# Substitutions in a minibinder against a bacterial transcriptional repressor

A tyrosine projected from a helix of the target, a bacterial transcriptional repressor, into the middle of the binding site. Around it lay other aromatic residues and several basic side chains. The structures and binding effects described here were all predicted by computation, and none was measured in a laboratory.

Target sequence: MTDYNKILESAGLRPTDAREAVLGALYRIGRPASHGEVAEALKGQLDRVTIYRNLYLLEEARLAHKVQGVDGKWRFCAHDPDVVGCPGDHPHFLCLSCGKMICLLGQTLPHVDVPDGVKVQGKQLVVYGLCPECSRDRQK

Starting binder, 91 residues: GYITLAVLSLDDDNPPYVEIEIPKKELSRETLRKAIEELIELAKEKGISEDNGAFLVIDEEGDILYSEKWSKEPKNEEIIEELIEEALKNQ

Here is the predicted structure of the unmutated complex.
């Protein structure tokens, strides 16, 4: 049975209850999540500063990836070793009304030519608008 | 509305945290520089190491708009300019 302690140790992080809780929340959410969404999923188990620190450390260790929406907010998604990770290999959708972000799986980012000498470290594409739920509410 | 500038210790054991709130209507390059310099002094007083800290820009909902590791290299001036630029995007 895979546990979070093995995952954290293999990434070079000391396992702590707080770190396991944040990583677990990212897995349960299953899509890019803002700090506020992680805090809500934890139901007050951790204070906001502890969540900030662990999101940063998980991303630095590459156990989570961050995606910025057009609203300026960074969201975090855990890489599931059994599922194609997010971000970096598919576009995302951001709902401007509810603020939720989802992965647009089954699509890849386009190839982009860059000038000689450029070292590419990542690509991101975010589509934005209204999700189906918010689009239906607006039509009413 | 306001933004929050913060320094977060990356230590696991009882790490310090400092922050300064700035009203959005008071944002300028001068007010941000002054606040960031004060924030850096507060962070040092609390024992946050330049080698083991991170800067955050946070919106009024508590969500992260920007983060960057506090590093002796590059110089603090380069980090200050990045923080100013990111904070001004939210005017």
């Amino acid at each position: 049975m895979t546990d979070y302690n093995k995952i954290l140790e293999s990434a070079g992080l000391r396992p702590t209850d707080a770190r396991e809780a944040v990583l677990g929340a990212l897995y349960r959410i299953g899509r890019p999540a803002s700090h506020g969404e992680v805090a809500e999923a934890l139901k007050g188990q951790l204070d906001r500063v502890t969540i900030y620190r662990n999101l940063y450390l998980l991303e630095e260790a590459r156990l989570a990836h961050k995606v910025q929406g057009v609203d300026g907010k960074w969201r975090f998604c855990a890489h599931d070793p059994d599922v194609v990770g997010c971000p970096g290999d598919h576009p995302h959708f951001l709902c401007l009304s509810c603020g939720k972000m989802i992965c647009l799986l089954g699509q890849t980012l386009p190839h982009v030519d860059v000038p000689d000498g450029v070292k590419v470290q990542g690509k991101q594409l975010v589509v934005y608008g209204l999700c189906p739920e918010c689009s239906r509410d607006r039509q009413k | 509305g306001y933004i929050t500038l913060a320094v977060l210790s990356l230590d696991d054991d009882n790490p310090p945290y400092v922050e300064i709130e700035i009203p959005k209507k008071e944002l300028s390059r001068e007010t941000l520089r002054k606040a960031i310099e004060e924030l850096i002094e507060l962070a040092k007083e609390k024992g946050i190491s330049e080698d083991n800290g991170a800067f955050l820009v946070i919106d009024e909902e508590g969500d992260i708009l920007y983060s960057e590791k506090w590093s002796k290299e590059p110089k603090n001036e380069e980090i200050i300019e990045e923080l100013i630029e990111e904070a001004l995007k939210n005017q």

That tyrosine was target Y52. A script chose the substitutions, and each trial was compared with the parent sequence, meaning the best design up to that point.

## Trial 1: L27I/A54V

Binder L27, in a loop, had no lasting target contact, while A54 on strand 3 rested against target Y56. The predicted consequence of L27I/A54V for complex formation was a loss, and the parent sequence stayed. V54 still met Y56 and I27 remained out of contact, but binder D11 lost its backbone hydrogen bond to target R53, and binder L65 left target G72. Neither substitution could be blamed individually.

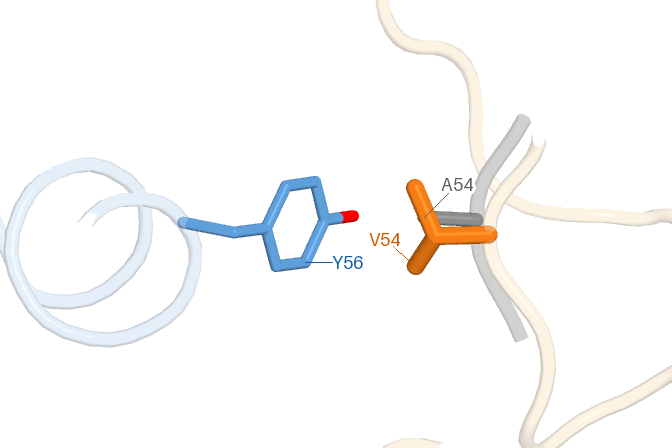
A54V beside target Y56, with the old side chain gray, the new one orange and target residues blue. Each close-up shows one of several predicted models, with close polar atoms joined by dashes; the text follows the consensus of the predictions, so the two can differ.

## Trial 2: L8Y/I58V

Binder L8 on strand 1 lay against target Y52 and R53, and I58 on strand 3 also touched Y52. Under L8Y/I58V, interaction was predicted to be strongly disfavoured. No reliable binding arrangement emerged. A bulkier residue at 8 and a shorter one at 58 may have spoiled the fit around Y52.

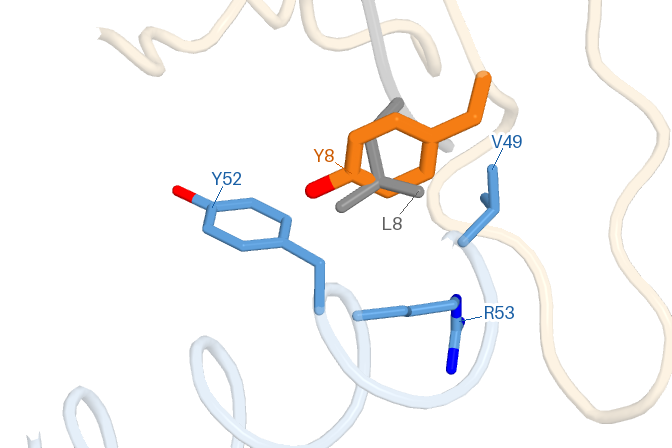
L8Y with target V49, Y52 and R53.

## Trial 3: D12E/S67Y

Binder loop residue D12 leaned on target R14 and formed salt bridges with R14 and R19. S67 on strand 4 hydrogen-bonded to target K66. With D12E/S67Y, the binder was expected to bind about as strongly as before, and the parent sequence was retained.

E12 kept the salt bridges. Y67 lay against target Y56, K66 and F76 and hydrogen-bonded to E59. However, binder L10 lost target L57, and D11 lost its bond to target R53, so gains and losses may have cancelled.

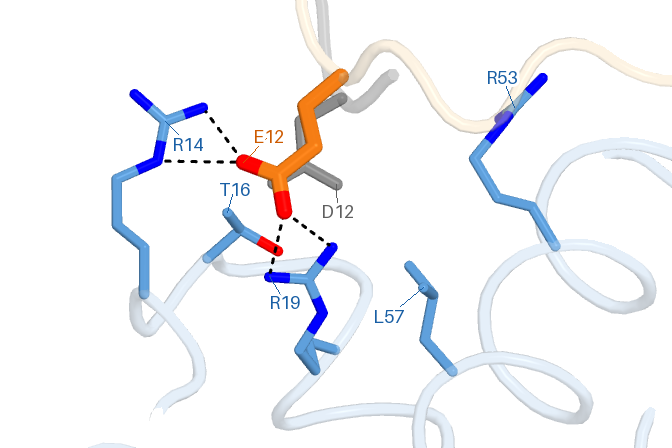
D12E with target R14, R19 and neighbouring residues.

## Trial 4: L8Q/E19D

Binder L8 covered target Y52 and R53, while E19 on strand 2 formed a salt bridge with target R48. The L8Q/E19D mutant was predicted to bind far less avidly than the parent sequence. Its position on the target was uncertain. Glutamine brings polarity to a hydrophobic contact, and aspartate has less reach than glutamate, so either could have contributed.

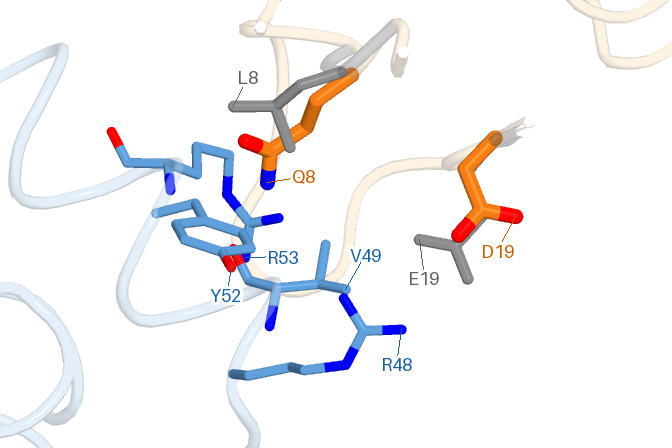
L8Q/E19D laid onto the earlier design's pose, with target R48, Y52 and R53.

## Trial 5: A54V/G62D

Binder A54 touched target Y56, and the backbone of loop residue G62 hydrogen-bonded to target H35 and Y52. A54V/G62D was classed as affinity-enhancing in the prediction and became the parent sequence.

Those contacts persisted, although binder D13 lost its salt bridge to target R14. Valine offers Y56 more hydrophobic surface, and aspartate may suit the basic surroundings. Since A54V had also appeared in the unfavourable first trial, its partner substitution evidently mattered, but the contacts did not explain the gain.

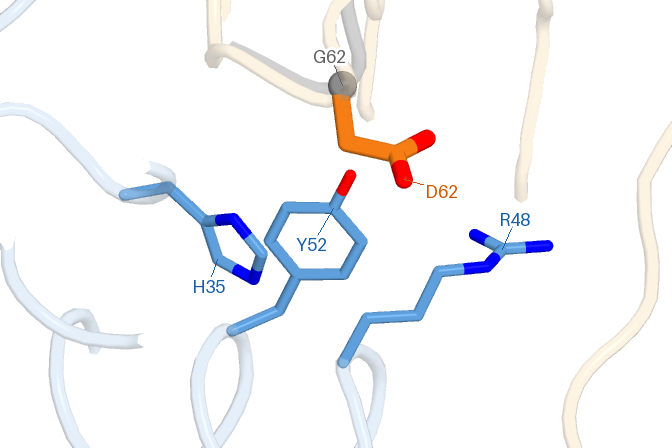
G62D with target H35, R48 and Y52.

## Trial 6: L8N/K69M

In the new parent sequence, binder L8 rested on target R53, and K69 on strand 4 only grazed target Y56. For L8N/K69M, the computed effect on complex formation was a large loss. The binder could not be placed with confidence. Every replacement of L8 had now ended this way, suggesting a need for leucine's shape and hydrophobicity, though each came with another substitution.

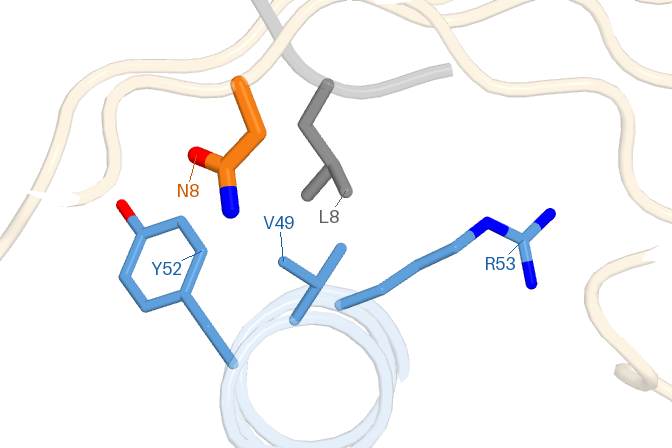
L8N with target V49, Y52 and R53.

## Trial 7: L10E/D11S

Binder loop residue L10 nestled against target Y56 and L57, and D11 brushed target R53. The modelled interaction was heavily disfavoured under L10E/D11S. The binder adopted a different pose, with E10 forming a salt bridge to target R48 and S11 making no stable contact. A carboxylate was probably ill suited to the hydrophobic patch that leucine had covered.

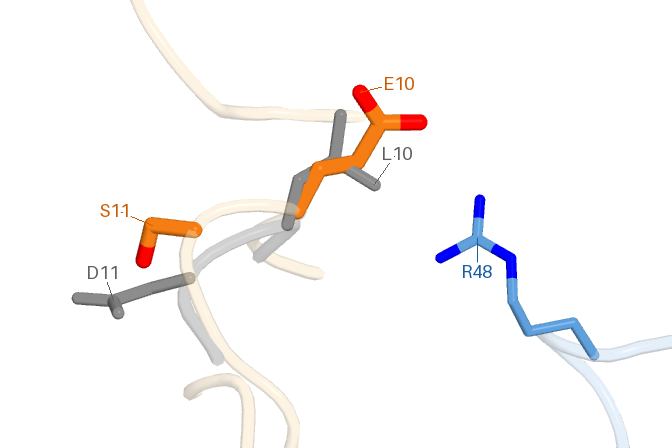
L10E/D11S with target R48, the old binder laid onto the new pose.

## Trial 8: L56I/Y66V

Binder L56 on strand 3 pressed against target Y52, while Y66 on strand 4 lightly touched target W74. Edited by L56I/Y66V, the binder was expected to bind much less strongly. It docked differently, with I56 against target V49 and V66 out of steady contact. Isoleucine branches closer to the backbone than leucine, which may have altered the fit, and losing the ring at 66 may have disturbed the binder's own packing.

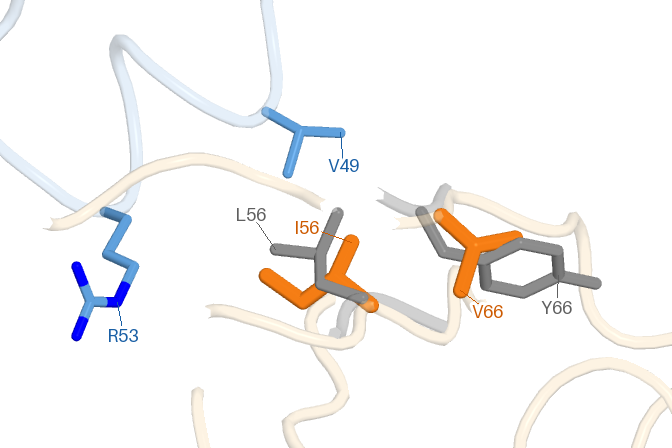
L56I/Y66V with target V49 and R53, the old binder laid onto the new pose.

## Trial 9: Y17W/L56K

Binder Y17 on strand 2 hydrogen-bonded to target R48 and touched V49, while binder L56 met target Y52. Predicted avidity for the Y17W/L56K mutant fell far below that of the parent sequence. W17 reached V49 and Y52 without bonding to R48, K56 still touched Y52, and binder D62 gained contact with R48. Crowding by tryptophan, or burial of lysine's charge on an already basic site, could account for the loss.

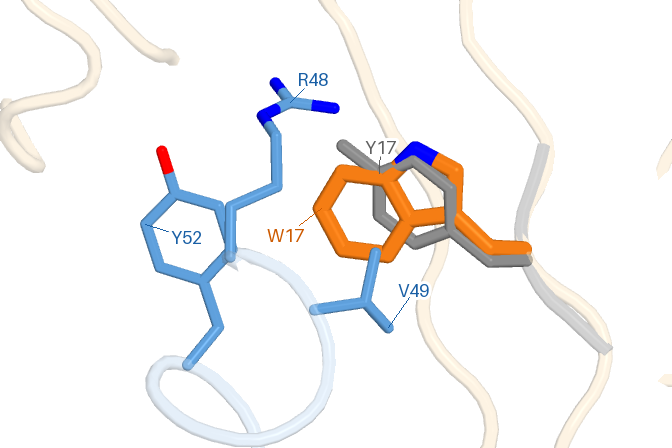
Y17W with target R48, V49 and Y52.

## Trial 10: Y17F/D59E

Binder Y17 contacted target R48 and V49, and loop residue D59 formed a salt bridge with target K73. The prediction classed Y17F/D59E as severely affinity-reducing. No dependable pose was found. Phenylalanine lacks tyrosine's hydroxyl and glutamate moves the charge outward, but the contribution of each remained unknown.

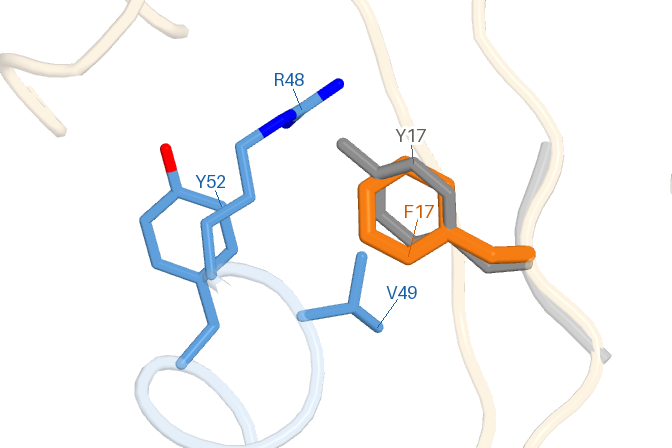
Y17F laid onto the earlier design's pose, with target R48, V49 and Y52.

## Trial 11: V54S/D62G

Binder V54 lay against target Y56, and the D62 backbone bonded to target H35 and Y52. V54S/D62G brought a large predicted loss in complex formation. The pose shifted, S54 made no lasting contact, and G62 held only Y52. Binder L10 also lost target Y56, and Y17 lost its bond to target R48. Glycine had supported the original pose in the starting design, so suspicion fell on the polar serine beside Y56.

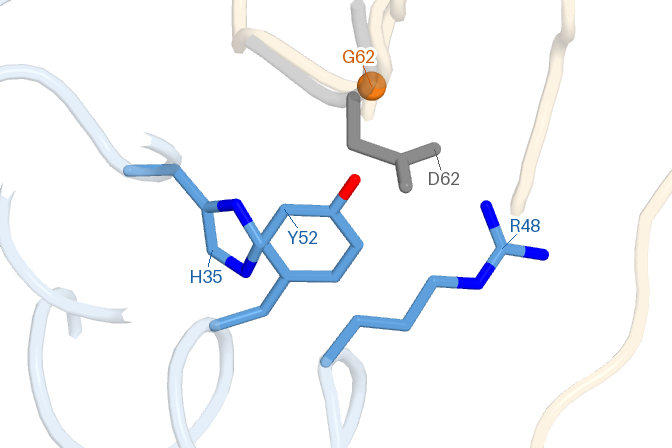
D62G with target H35, R48 and Y52.

## Trial 12: E61D/S67Y

Binder loop residue E61 formed a salt bridge with target K73, and S67 now only skimmed target K66. Under E61D/S67Y, interaction was predicted to be favoured, and this variant became the parent sequence.

D61 preserved the salt bridge. Y67 settled against target Y56 and F76 and hydrogen-bonded to E59, while binder I64 gained packing with target W74. Tyrosine plausibly suited this spot by offering a ring to the aromatics and a hydroxyl to the acid. It could not take sole credit, since S67Y had made no overall difference alongside D12E in an earlier background.

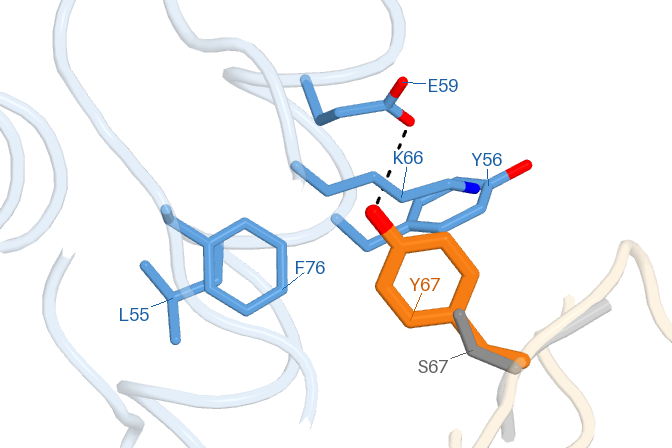
S67Y with target Y56, E59, K66 and F76.

## Trial 13: E19M/D63P

Binder E19 paired with target R48. Loop residue D63 hydrogen-bonded to the backbone of target G36 and lay along K73, forming a salt bridge with it. With E19M/D63P, binding was expected to be far weaker. The complex had no well-defined arrangement. Both substitutions removed negative charge facing basic residues, and proline may also have distorted the loop.

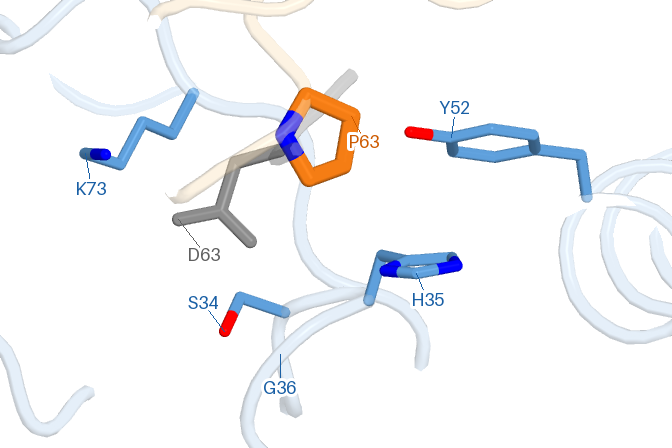
D63P laid onto the earlier design's pose, with target H35, G36 and K73.

## Trial 14: Y17Q/Y67D

Binder Y17 contacted target R48 and V49, while Y67 engaged target Y56, F76 and E59. The Y17Q/Y67D mutant was modelled as binding much less avidly than the parent sequence.

Q17 kept only V49, and D67 formed a salt bridge with target K66. Binder D13 and E21 gained salt bridges to target R14 and R48, respectively, but D59 lost target K73, and I64 lost its packing and backbone bonding with target W74. The new ion pairs apparently could not replace the lost aromatic and backbone contacts.

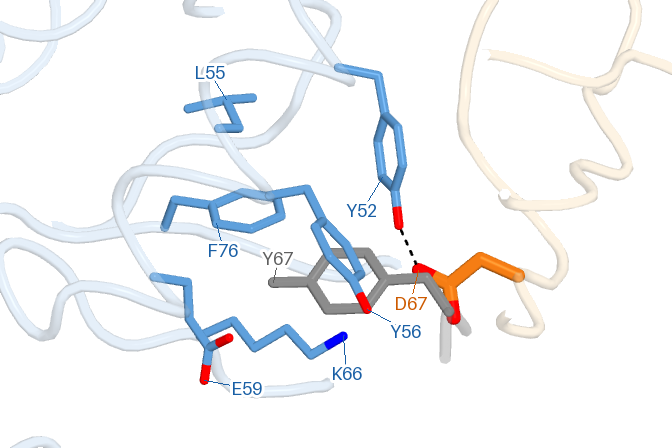
Y67D with target Y56, E59, K66 and F76.

## Trial 15: I58M/Y66F

Binder I58 rested on target Y52, and Y66 made glancing contact with target W74. I58M/Y66F was computed to be strongly affinity-reducing. Both new residues kept those contacts. Binder D12 gained packing with target R14 and Y67 bonded to target K66, while I64 lost packing with W74. These modest changes did not explain so large a loss.

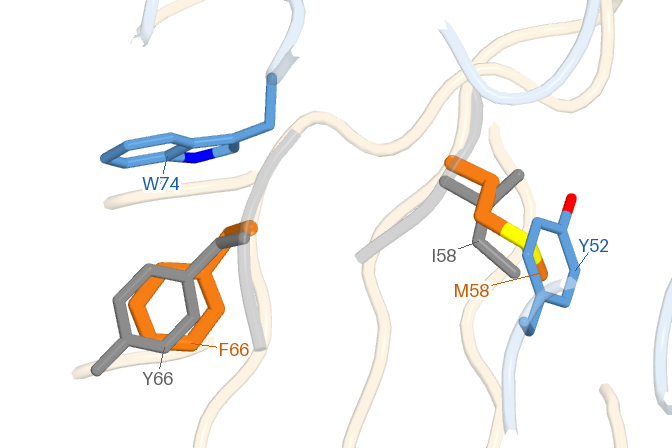
I58M/Y66F with target Y52 and W74.

## Trial 16: L65S/L83R

Binder L65 on strand 4 lay against target G72 and K73, with a backbone hydrogen bond to W74. L83 on helix 2 had no persistent target contact. The predicted consequence of L65S/L83R was a large loss in complex formation. The pose shifted, neither new residue held the target, and binder D59 and D63 lost their salt bridges to target K73. Leucine at 65 may have steadied this edge, although R83 could have unsettled the fold.

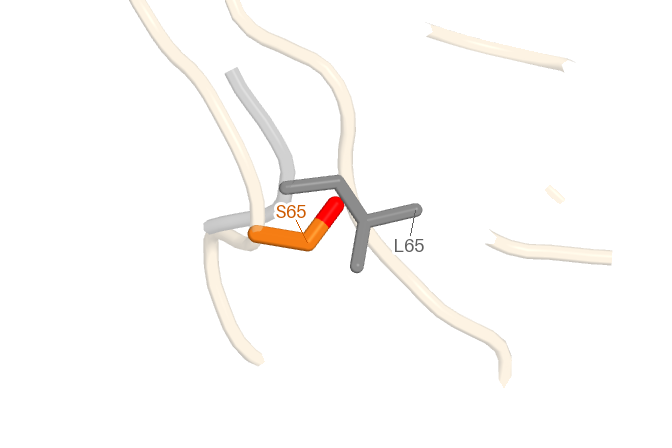
L65S, the old binder laid onto the new pose, with no target residue close enough to be drawn.

## Trial 17: D63Q/I64D

Binder D63 engaged target G36 and K73. Its loop neighbour I64 fitted among target Y52, W74 and F76 and bonded to W74 backbone to backbone. Under D63Q/I64D, the predicted interaction was sharply disfavoured. In a different pose, Q63 grazed target R53, while D64 formed a salt bridge with R53 but sat near the like charge of target D47. The aromatic cluster probably could not accommodate a carboxylate, and glutamine could not supply the charge that had paired with K73.

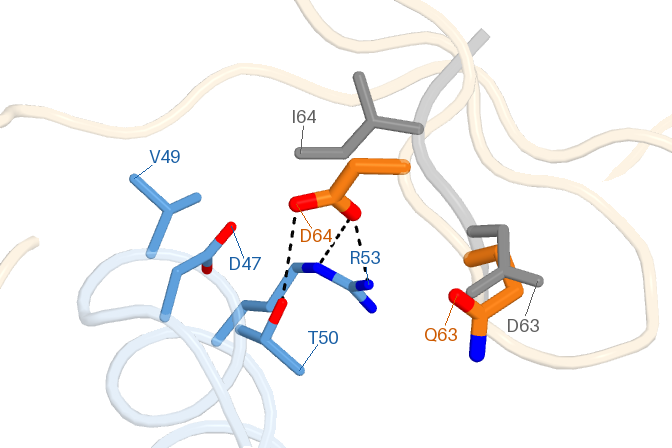
D63Q/I64D with target D47 and R53, the old binder laid onto the new pose.

## Trial 18: P15D/Y17V

Binder loop residue P15 leaned on target R53, and Y17 contacted target R48 and V49. Edited by P15D/Y17V, the binder was predicted to bind about as strongly, so the parent sequence stayed. D15 formed a salt bridge with R53, and V17 kept V49 without bonding to R48. That hydrogen bond was therefore dispensable in this combination, perhaps because the new salt bridge compensated.

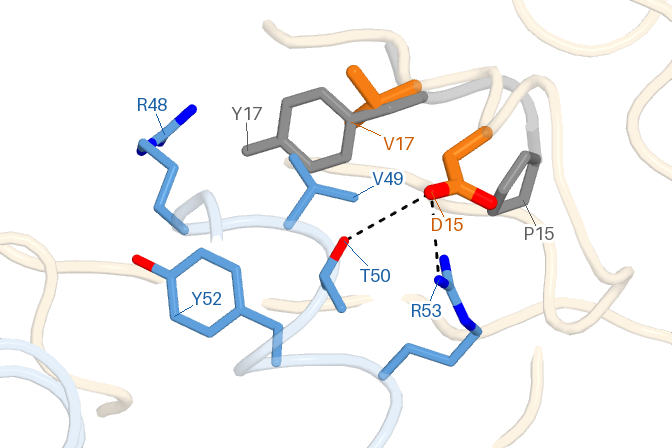
P15D/Y17V with target R48, V49 and R53.

## Trial 19: L56I/Y66A

Binder L56 touched target Y52, and Y66 brushed target W74. The L56I/Y66A mutant was expected to bind less avidly than the parent sequence. Both contacts survived. Binder S9 gained a backbone bond to target R53, I64 reached target H35, and Y67 exchanged its bond to target E59 for one to the Y52 backbone. That rearrangement may have been costly, though the contacts gave no clear explanation.

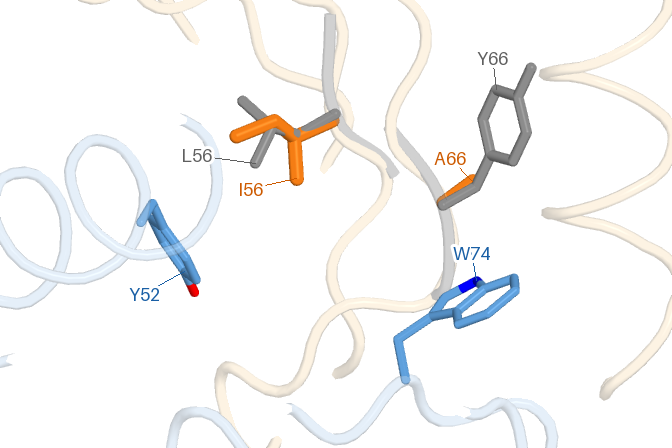
L56I/Y66A with target Y52 and W74.

## The final design

The best design came from trial 12 and carried A54V/E61D/G62D/S67Y. Its modelled interface was confident, and it was predicted to bind far better than the starting design.

Final sequence: GYITLAVLSLDDDNPPYVEIEIPKKELSRETLRKAIEELIELAKEKGISEDNGVFLVIDEDDDILYYEKWSKEPKNEEIIEELIEEALKNQ

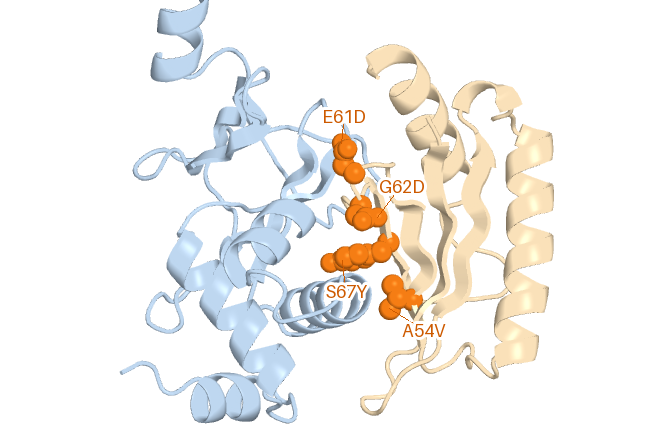
The whole final complex, with the target pale blue, the binder pale orange and side chains that differ from the start as orange spheres.

## What this target wants from a binder

The predictions favoured hydrophobic cover for the target's aromatic residues. Binder L8, L56, I58 and I64 surrounded target Y52, while L10 and V54 covered target Y56. Tyrosine at binder 67 linked target Y56 and F76 with E59, and binder I64 and L65 held target W74 through backbone hydrogen bonds.

Around this core, the favoured designs placed acids opposite basic residues: binder D59, D61 and D63 faced target K73, E19 faced target R48, and D12 faced target R19. Binder D62 bonded to target H35 and Y52 through its backbone. Position 17 covered target V49 with tyrosine, or with valine when accompanied by D15.

The predictions argued against polar or charged residues at binder 8, 10, 54, 56, 64 and 65, and against removing the acid at 63. Even conservative substitutions at 56, 58 and 66 accompanied losses, and new salt bridges did not rescue designs that gave up core packing. Because substitutions always came in pairs, these preferences remain inferences about individual positions.